How can a binder cover exposed aromatic rings when acidic groups lie all around them? Rings favor nonpolar company, whereas carboxylates are costly to bury without a polar partner. This site on a ribosomal protein eL8/eL30/eS12/Gadd45 domain-containing protein from the Terrabacteria group presents both.

The target sequence is: MSIDKKDQILNLLGLATRARKIKTGEEIVISEMRRGNVKLVILSEDAAANVTKTIKNKCATYHVTLLTFATRFELGYAIGKESRVVLGIIDIGFSKKLKTMIHDFHEE

The starting binder is a nanobody of 116 residues: EVQLVESGGGLVQPGRSLTLSCAASGFTSSIAFMGWYRQAPGKQRELVAAISGGGIDYADSVKGRFTISRDNAKNSIYLQMNSLRPEDTALYYCAAFSHRSTSMYWGQGTQVTVSS

Modelled complex:
């Protein structure tokens, strides 16, 4: 694992946020998944067990890819917030790049 | 070079107290987050307590027993751990990141063992 690769992913999340392609908050992300708008869900590694179970179940129900990445504080700061446990990526281009980068990060 | 150095761990009996310290050095921009995580054998690393611009956060399991504090002049944080329980046994990590880079830096950890 490399800080450079982790920072690149976090910076991409920041860019996606500035482009208005990220939804945050458990209820909001679930609602957007139901509407078919979410292409990728990112869940923090330090999410509580009940949130993890809920998000895993909803992603399975709505057929949305779920990846676990970073702490809630790293995710929050990347998108201009203090702490965020759940991010919904609503753009297919950002989603594809994030999936590739996160998979590569986890295999190193 | 960024360094986070923990100290203050040890072996204590249930109901006793410990204070952990973490000194940060090598950051070239202001520190946005400092906190404590812990990891018991075979378990995931979990948040214990944190200080950021949004205030102080505690894990539910430590609320009322643990207190985090910060000395900005020394770039240090402290964790006062009271009423220690066997389930608090873990390797305690200091964690921090800066406003310019939000990837977490981790210390090497300090062991806390609570056993009779």
């Amino acid at each position: 694992m490399s800080i450079d690769k982790k920072d690149q992913i976090l910076n991409l999340l920041g860019l996606a946020t500035r482009a208005r392609k990220i939804k945050t908050g458990e209820e909001i992300v679930i609602s957007e998944m139901r509407r078919g708008n979410v292409k990728l869900v990112i869940l923090s590694e330090d999410a509580a067990a009940n949130v993890t179970k809920t998000i895993k179940n909803k992603c399975a129900t709505y057929h949305v890819t779920l990846l676990t990445f970073a702490t809630r504080f790293e995710l929050g700061y990347a998108i201009g917030k203090e702490s965020r446990v759940v991010l919904g990526i609503i753009d297919i281009g950002f989603s594809k790049k994030l999936k590739t980068m996160i998979h590569d990060f986890h295999e190193e | 070079e960024v360094q986070l150095v923990e100290s203050g761990g040890g072996l204590v009996q249930p109901g006793r107290s410990l204070t952990l310290s973490c000194a940060a050095s090598g950051f070239t921009s202001s520190i946005a987050f400092m906190g404590w995580y812990r990891q018991a054998p075979g378990k995931q690393r979990e948040l214990v307590a944190a200080i950021s611009g949004g205030g102080i956060d505690y894990a539910d399991s430590v609320k009322g027993r643990f207190t985090i504090s910060r000395d900005n002049a020394k770039n240090s944080i402290y964790l006062q751990m009271n009423s220690l329980r066997p389930e608090d046994t873990a390797l305690y990590y200091c964690a921090a990141f800066s406003h310019r880079s939000t990837s977490m830096y981790w210390g090497q950890g300090t062991q806390v063992t609570v056993s009779s």

Numbering is sequential along each chain, with no antibody scheme. The target's helices supply Phe73 and Tyr77 along with Asp7, Asn11 and Glu74, and its loops add Asp46, Thr71 and Glu82. Each trial modifies the parent, meaning the best design so far, and is compared with it. All structures and all effects on binding are computed, not measured.

What does G54A do in the binder's CDR2?

Prediction: It is expected to reduce affinity. The backbone of Gly54 hydrogen-bonds to target Glu82, but the alanine variant cannot be placed reliably on the target. Glycine may allow a useful loop shape in this parent, though no contact establishes that. The parent stays.

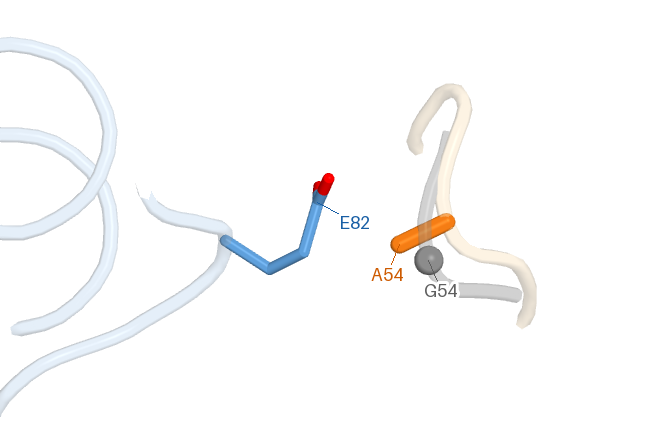
G54A is shown beside target Glu82, with the old side chain in gray, the new in orange and target residues in blue. Here and below, any dashes link polar atoms that lie close in one sampled model; the text follows the consensus of the predictions, so the two can differ.

How does A32L, in CDR1, affect binding?

Prediction: It is predicted to diminish binding sharply. Ala32 rests against target Tyr77. Leucine offers that ring more nonpolar surface in principle, yet the model finds no dependable arrangement for the complex, so the cause is unclear. Alanine is retained.

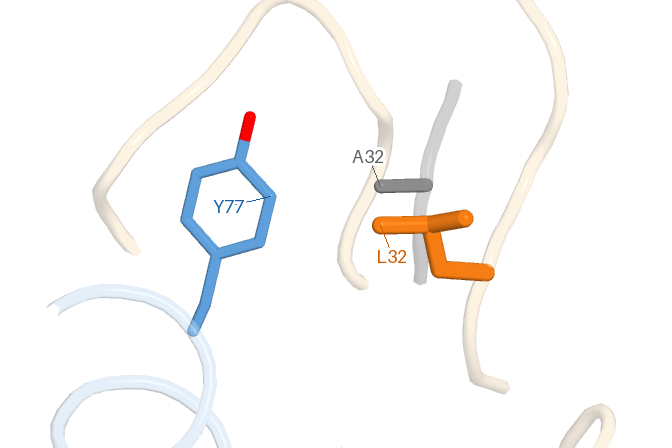
A32L is shown with target Tyr77.

What follows from A50L/F97M, in CDR2 and CDR3?

Prediction: The variant is far less likely to bind, by the model, and is dropped. Ala50 lies against target Phe73, while binder Phe97 spans target Phe73, Glu74 and Tyr77. The new binding geometry is uncertain. Crowding by leucine or loss of the flat ring could be responsible, and the trial cannot separate them.

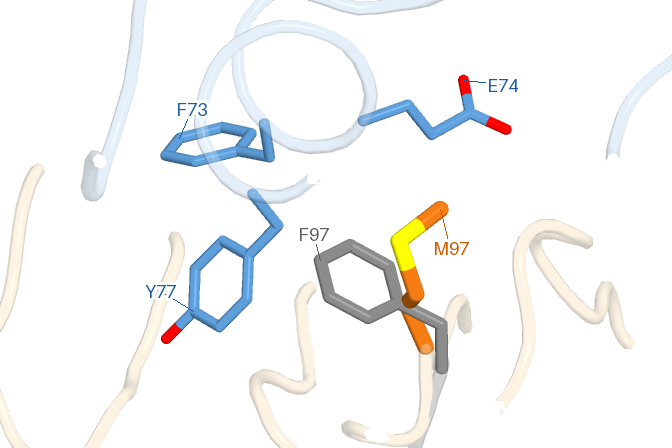
F97M is shown with target Phe73, Glu74 and Tyr77, the variant laid onto the parent's pose.

How does D57I/S101N compare with the parent?

Prediction: It underperforms in silico. Asp57 in CDR2 only grazes target Phe73, and Ser101 in CDR3 hydrogen-bonds to target Asp7. One replacement removes a charge and the other lengthens a polar side chain, but without a trustworthy structure neither can be singled out. Neither is kept.

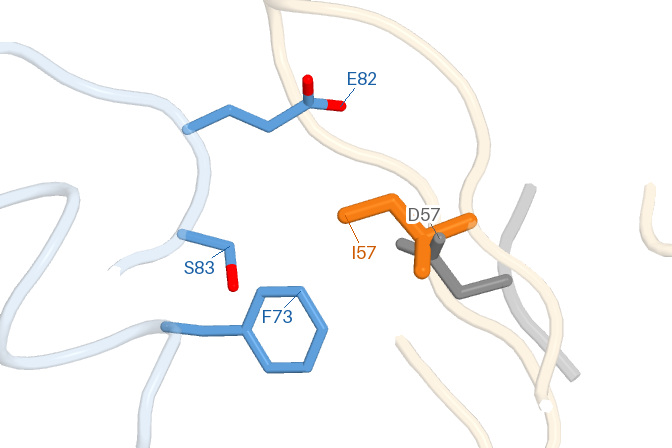
D57I is shown with target Phe73, Glu82 and Ser83.

What happens with A32R in CDR1?

Prediction: It is expected to enhance affinity, and the variant becomes the parent. Arg32 gives up alanine's contact with target Tyr77 and finds no steady partner. Elsewhere, binder Phe33, Leu47 and His99 gain packing against target Glu82, Arg72 and Tyr77, respectively. Hydrogen bonds disappear from binder Ser52 and Gly54 to target Glu82, and from the binder's Ser103 backbone to target Asp7. A positive charge may suit this acidic surface in a way leucine cannot, but the mixed contacts give no clear explanation.

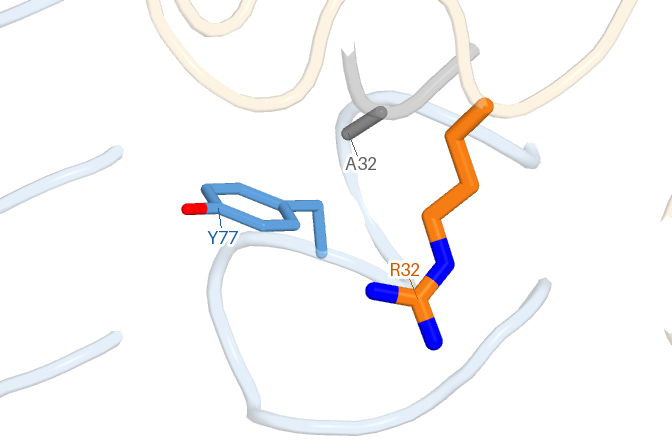
A32R is shown with target Tyr77.

What is the effect of G54D in CDR2?

Prediction: It is predicted to be roughly neutral. Gly54 now only brushes target Glu82. Aspartate puts a like charge near that carboxylate, while binder Arg32 gains a salt bridge to it, so repulsion and attraction may cancel. Glycine stays, although this parent evidently does not require it.

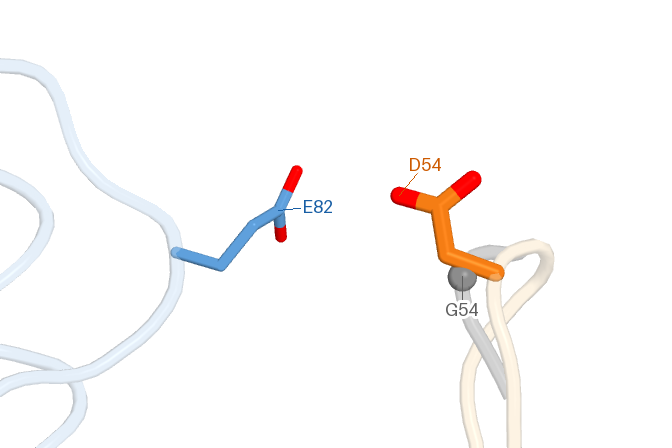
G54D is shown with target Glu82.

How does T102R, in CDR3, fare?

Prediction: It is predicted to boost binding and is carried forward. Thr102 packs against target Tyr77. Arginine preserves that contact and adds a salt bridge to target Asp7 and a hydrogen bond to target Asn11. The gain plausibly comes from a side chain that can lie against a ring while also serving polar partners.

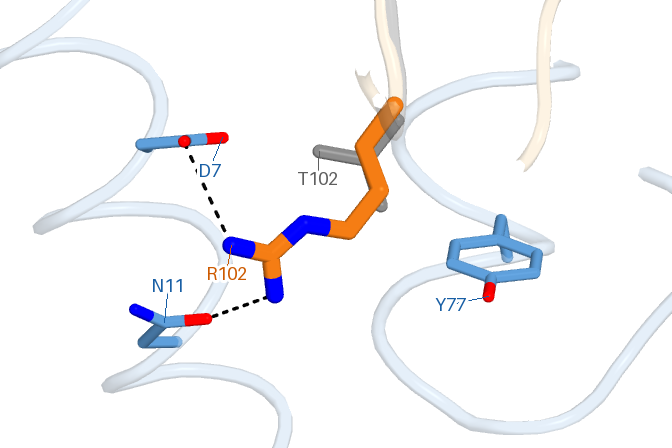
T102R is shown with target Asp7, Asn11 and Tyr77.

What does R102H do at the same position?

Prediction: It performs about as well as the parent in silico. Histidine loses the links to target Asp7 and Asn11, but both packs against and hydrogen-bonds to target Tyr77. That new bond may compensate, which suggests that the salt bridge is only one way to satisfy this position. Arg102 stays.

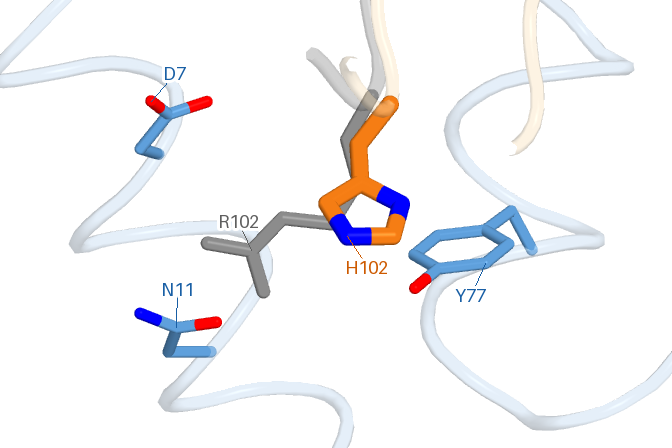
R102H is shown with target Asp7, Asn11 and Tyr77.

What comes of M104H in CDR3?

Prediction: It is predicted to be strongly deleterious. Met104 lies across target Thr71, Phe73 and Glu74, and with histidine no convincing complex emerges. A rigid, polar ring may fit poorly where a flexible thioether chain can follow the surface. Methionine is retained.

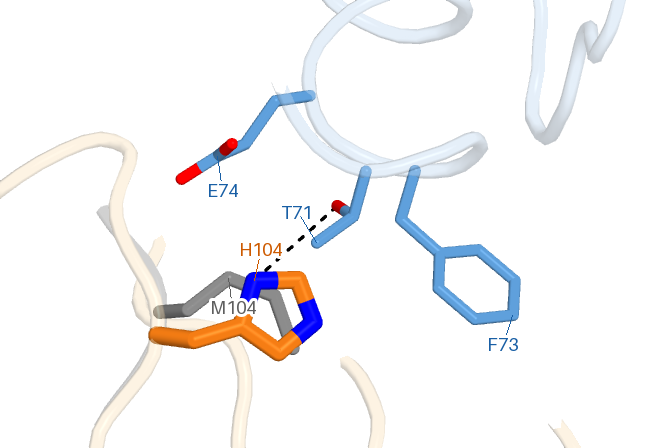
M104H is shown with target Thr71, Phe73 and Glu74.

How does the binder respond to F33Y/M104I, in CDR1 and CDR3?

Prediction: The pair is expected to reduce affinity greatly and is set aside. Both original residues touch target Phe73, with Met104 also reaching target Thr71 and Glu74. Tyrosine adds a hydroxyl, and isoleucine branches close to the backbone. Either could disturb packing, but the variant's placement is too uncertain to tell.

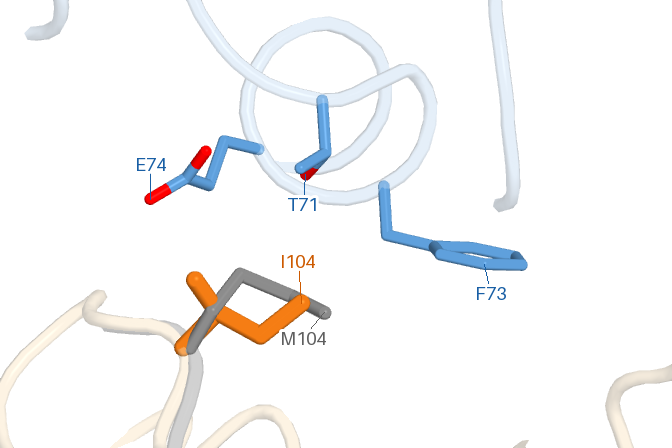
M104I is shown with target Thr71, Phe73 and Glu74.

What results from G54N/F97V, in CDR2 and CDR3?

Prediction: The variant underperforms by a wide margin in silico. Asn54 gains a hydrogen bond and packing with target Glu82, but Val97 scarcely reaches target Phe73 and abandons Glu74 and Tyr77. Binder Arg32 takes up contact with Tyr77 as binder His99 loses it, and binder Arg102 loses its salt bridge to target Asp7 while settling against target Asn11. Losing the broad phenyl ring is the likelier cause, though it is not isolated here. The parent stands.

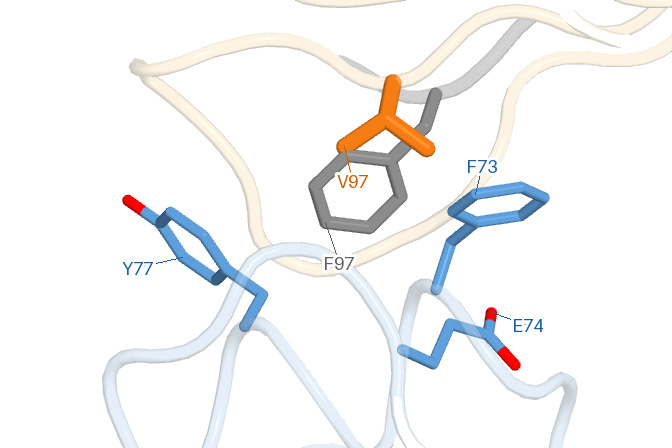
F97V is shown with target Phe73, Glu74 and Tyr77.

What does F33A/H99S do, in CDR1 and CDR3?

Prediction: It is expected to enhance affinity greatly, and both replacements enter the parent. Ala33 still touches target Phe73, and Ser99 still touches target Tyr77. Binder Arg102 gains a hydrogen bond to the backbone of target Asp7, while framework Leu47 leaves Phe73. Smaller side chains may let the loops sit more comfortably around the target's rings, but neither replacement can take the credit alone.

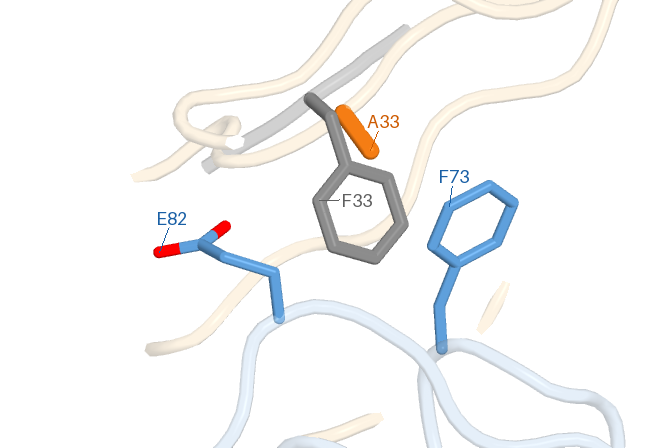
F33A is shown with target Phe73 and Glu82.

How does M104T change matters in CDR3?

Prediction: It is predicted to diminish binding. Threonine hydrogen-bonds to target Thr71 and Glu74, and its backbone also bonds to Glu74, but methionine's packing on these residues and on target Phe73 is gone. The polar groups could already bond to water, so the new bonds probably do not repay the lost coverage. Met104 stays.

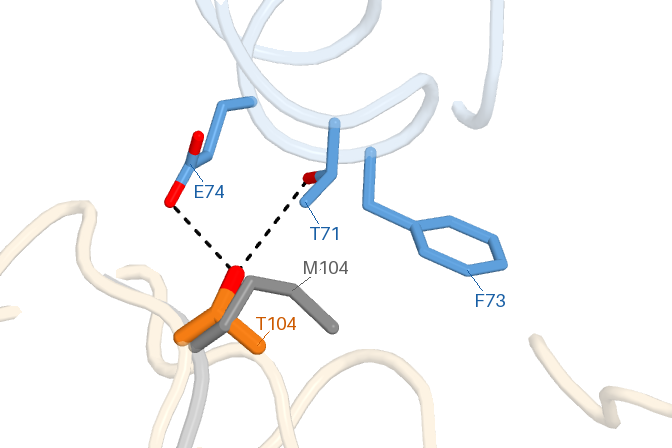
M104T is shown with target Thr71, Phe73 and Glu74.

What is the consequence of F97S in CDR3?

Prediction: The variant is much less likely to bind, by the model. Serine makes only glancing contact with target Phe73, where phenylalanine covers Phe73, Glu74 and Tyr77. Binder Arg32 gains contact with target Tyr77 and the Lys81 backbone, binder Ser99 trades packing on Tyr77 for a backbone hydrogen bond, and binder Arg102 loses its bond to the target's Asp7 backbone. This single replacement isolates the value of Phe97, which probably lies in its broad nonpolar face. It is retained.

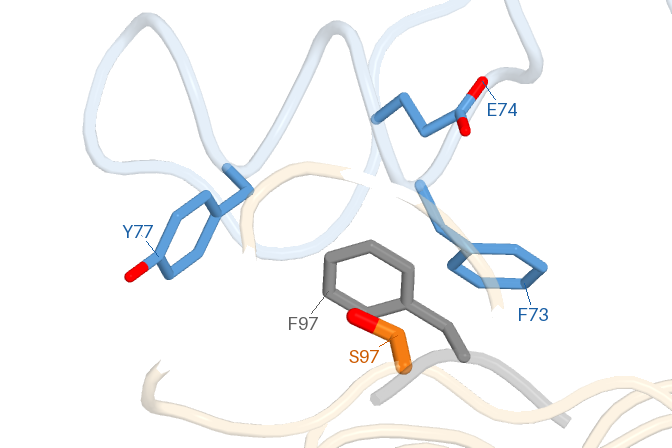
F97S is shown with target Phe73, Glu74 and Tyr77.

How does R32Y, in CDR1, compare?

Prediction: It is predicted to be deleterious. In this parent, Arg32 forms a salt bridge with target Glu82. Tyrosine instead packs against target Tyr77 and Glu82. The binder's Gly54 backbone regains its bond to Glu82, and binder Arg102 releases the backbone of target Asp7. Together with the leucine result, this suggests that charge serves position 32 better than bulk. Arginine stays.

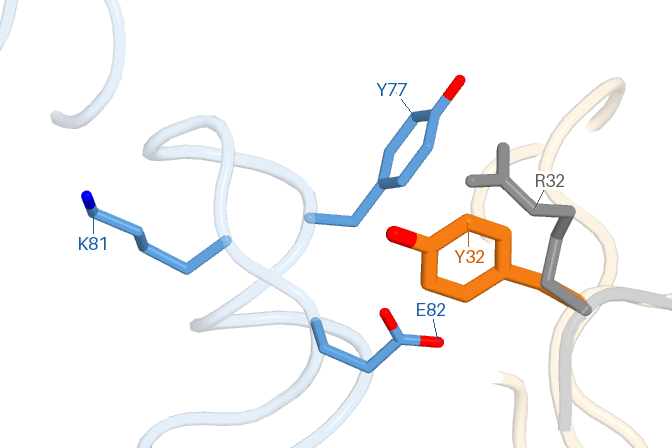
R32Y is shown with target Tyr77, Lys81 and Glu82.

What happens with S52F/R102K, in CDR2 and CDR3?

Prediction: The pair is expected to leave affinity about the same and is not adopted. Ser52 hardly meets target Glu82, whereas phenylalanine packs against both it and target Phe73. Lys102 keeps contact with target Tyr77 but, despite its charge, lacks arginine's bonds to target Asp7 and Asn11. A gain may offset a loss, or both effects may be small.

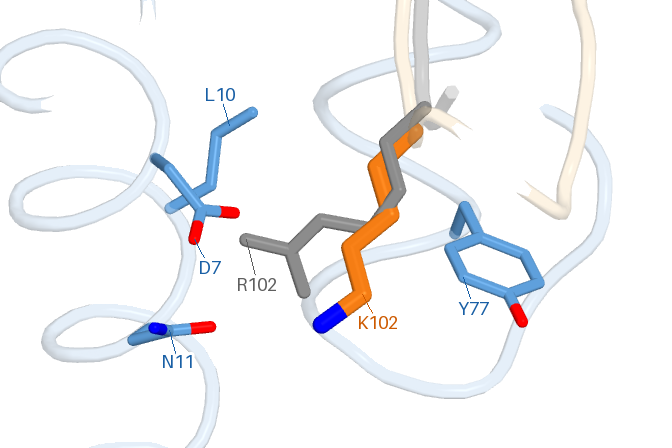
R102K is shown with target Asp7, Leu10, Asn11 and Tyr77.

What effect does S103M have in CDR3?

Prediction: It is predicted to be essentially neutral. Ser103 skims target Glu74, and methionine only skims target Ile3 and Glu74, so the longer chain seems to bury little. Binder Arg102 loses its bond to the target's Asp7 backbone without evident cost. The parent is unchanged.

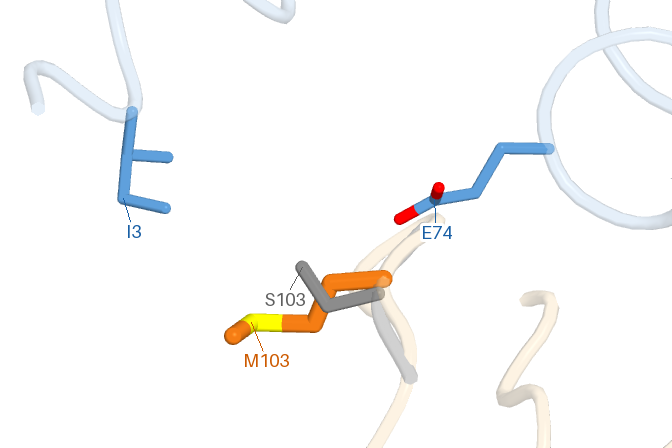
S103M is shown with target Ile3 and Glu74.

How does G53N/R102N fare, in CDR2 and CDR3?

Prediction: It underperforms in silico and is not kept. Binder position 53 stays at the fringe of target Glu82 with either residue. Asn102 touches target Tyr77 but makes none of arginine's bonds to target Asp7 and Asn11. Losing them without a substitute may explain the result, although replacing glycine could also strain CDR2.

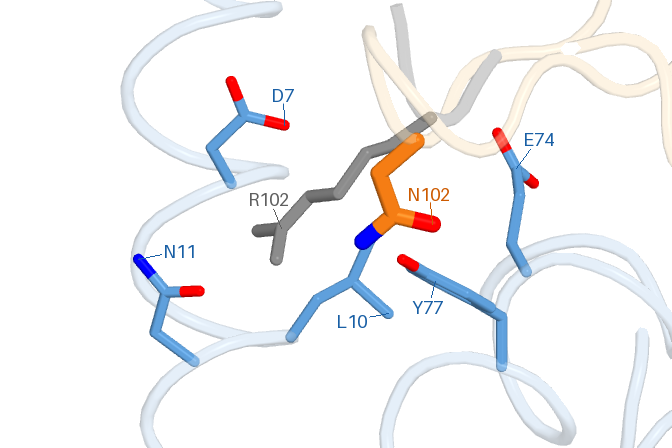
R102N is shown with target Asp7, Leu10, Asn11, Glu74 and Tyr77.

What does R102Y do in CDR3?

Prediction: It is predicted to diminish binding severely, so Arg102 stays. Tyrosine packs against target Tyr77 but forfeits the bonds to target Asp7 and Asn11. Histidine loses these partners harmlessly in an earlier parent, so that loss may not be the whole cause. Tyrosine's larger ring and lack of a compensating hydrogen bond could contribute.

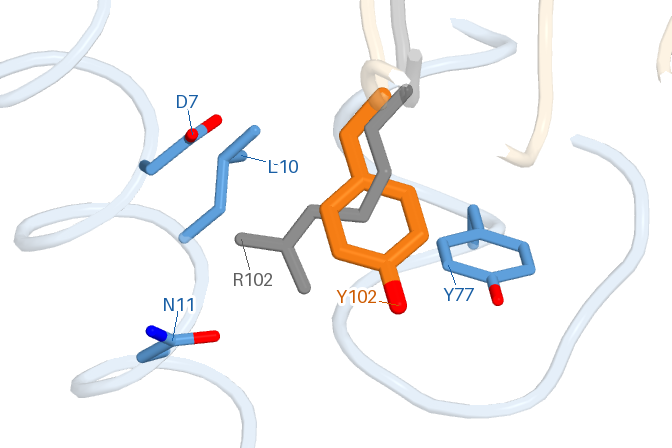
R102Y is shown with target Asp7, Leu10, Asn11 and Tyr77.

The best design of the series carries A32R/F33A/H99S/T102R. It far outperforms the start in silico, and its interface is modelled with confidence.

Its sequence is: EVQLVESGGGLVQPGRSLTLSCAASGFTSSIRAMGWYRQAPGKQRELVAAISGGGIDYADSVKGRFTISRDNAKNSIYLQMNSLRPEDTALYYCAAFSSRSRSMYWGQGTQVTVSS

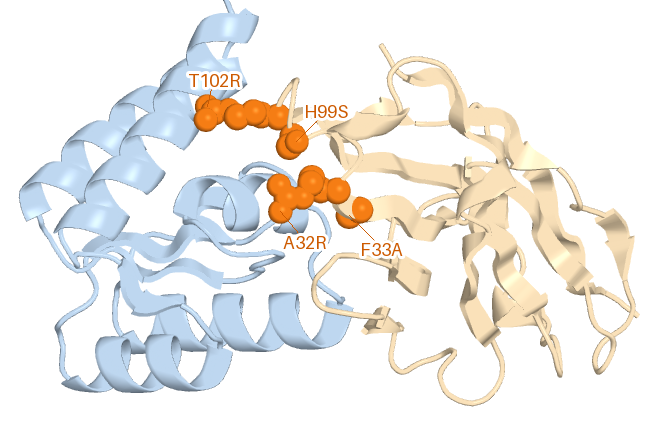
The final complex is shown with the target in pale blue, the binder in pale orange and the side chains that differ from the start as orange spheres.

The predictions favor a nonpolar center over target Thr71, Phe73, Glu74 and Tyr77, supplied by a broad ring at binder position 97 and a flexible methionine at 104. Beside it they favor small residues, with binder Ala33 and Ser99, tested only together, against the target's rings. Binder Ala50 also meets Phe73, and framework Tyr37 and Leu47 meet target Asp46 and Arg72, though their individual contributions are untested.

At the acidic rim, the predictions favor binder Arg32 near target Glu82, and a residue at binder position 102 that combines packing on target Tyr77 with polar bonding. Arginine does this through target Asp7 and Asn11, and histidine is comparable in the one parent tested. They argue against shrinking binder Phe97, exchanging Met104 for a polar residue, placing leucine or tyrosine at 32, and placing tyrosine at 102. In these models, added hydrogen bonds do not make up for lost packing at the center.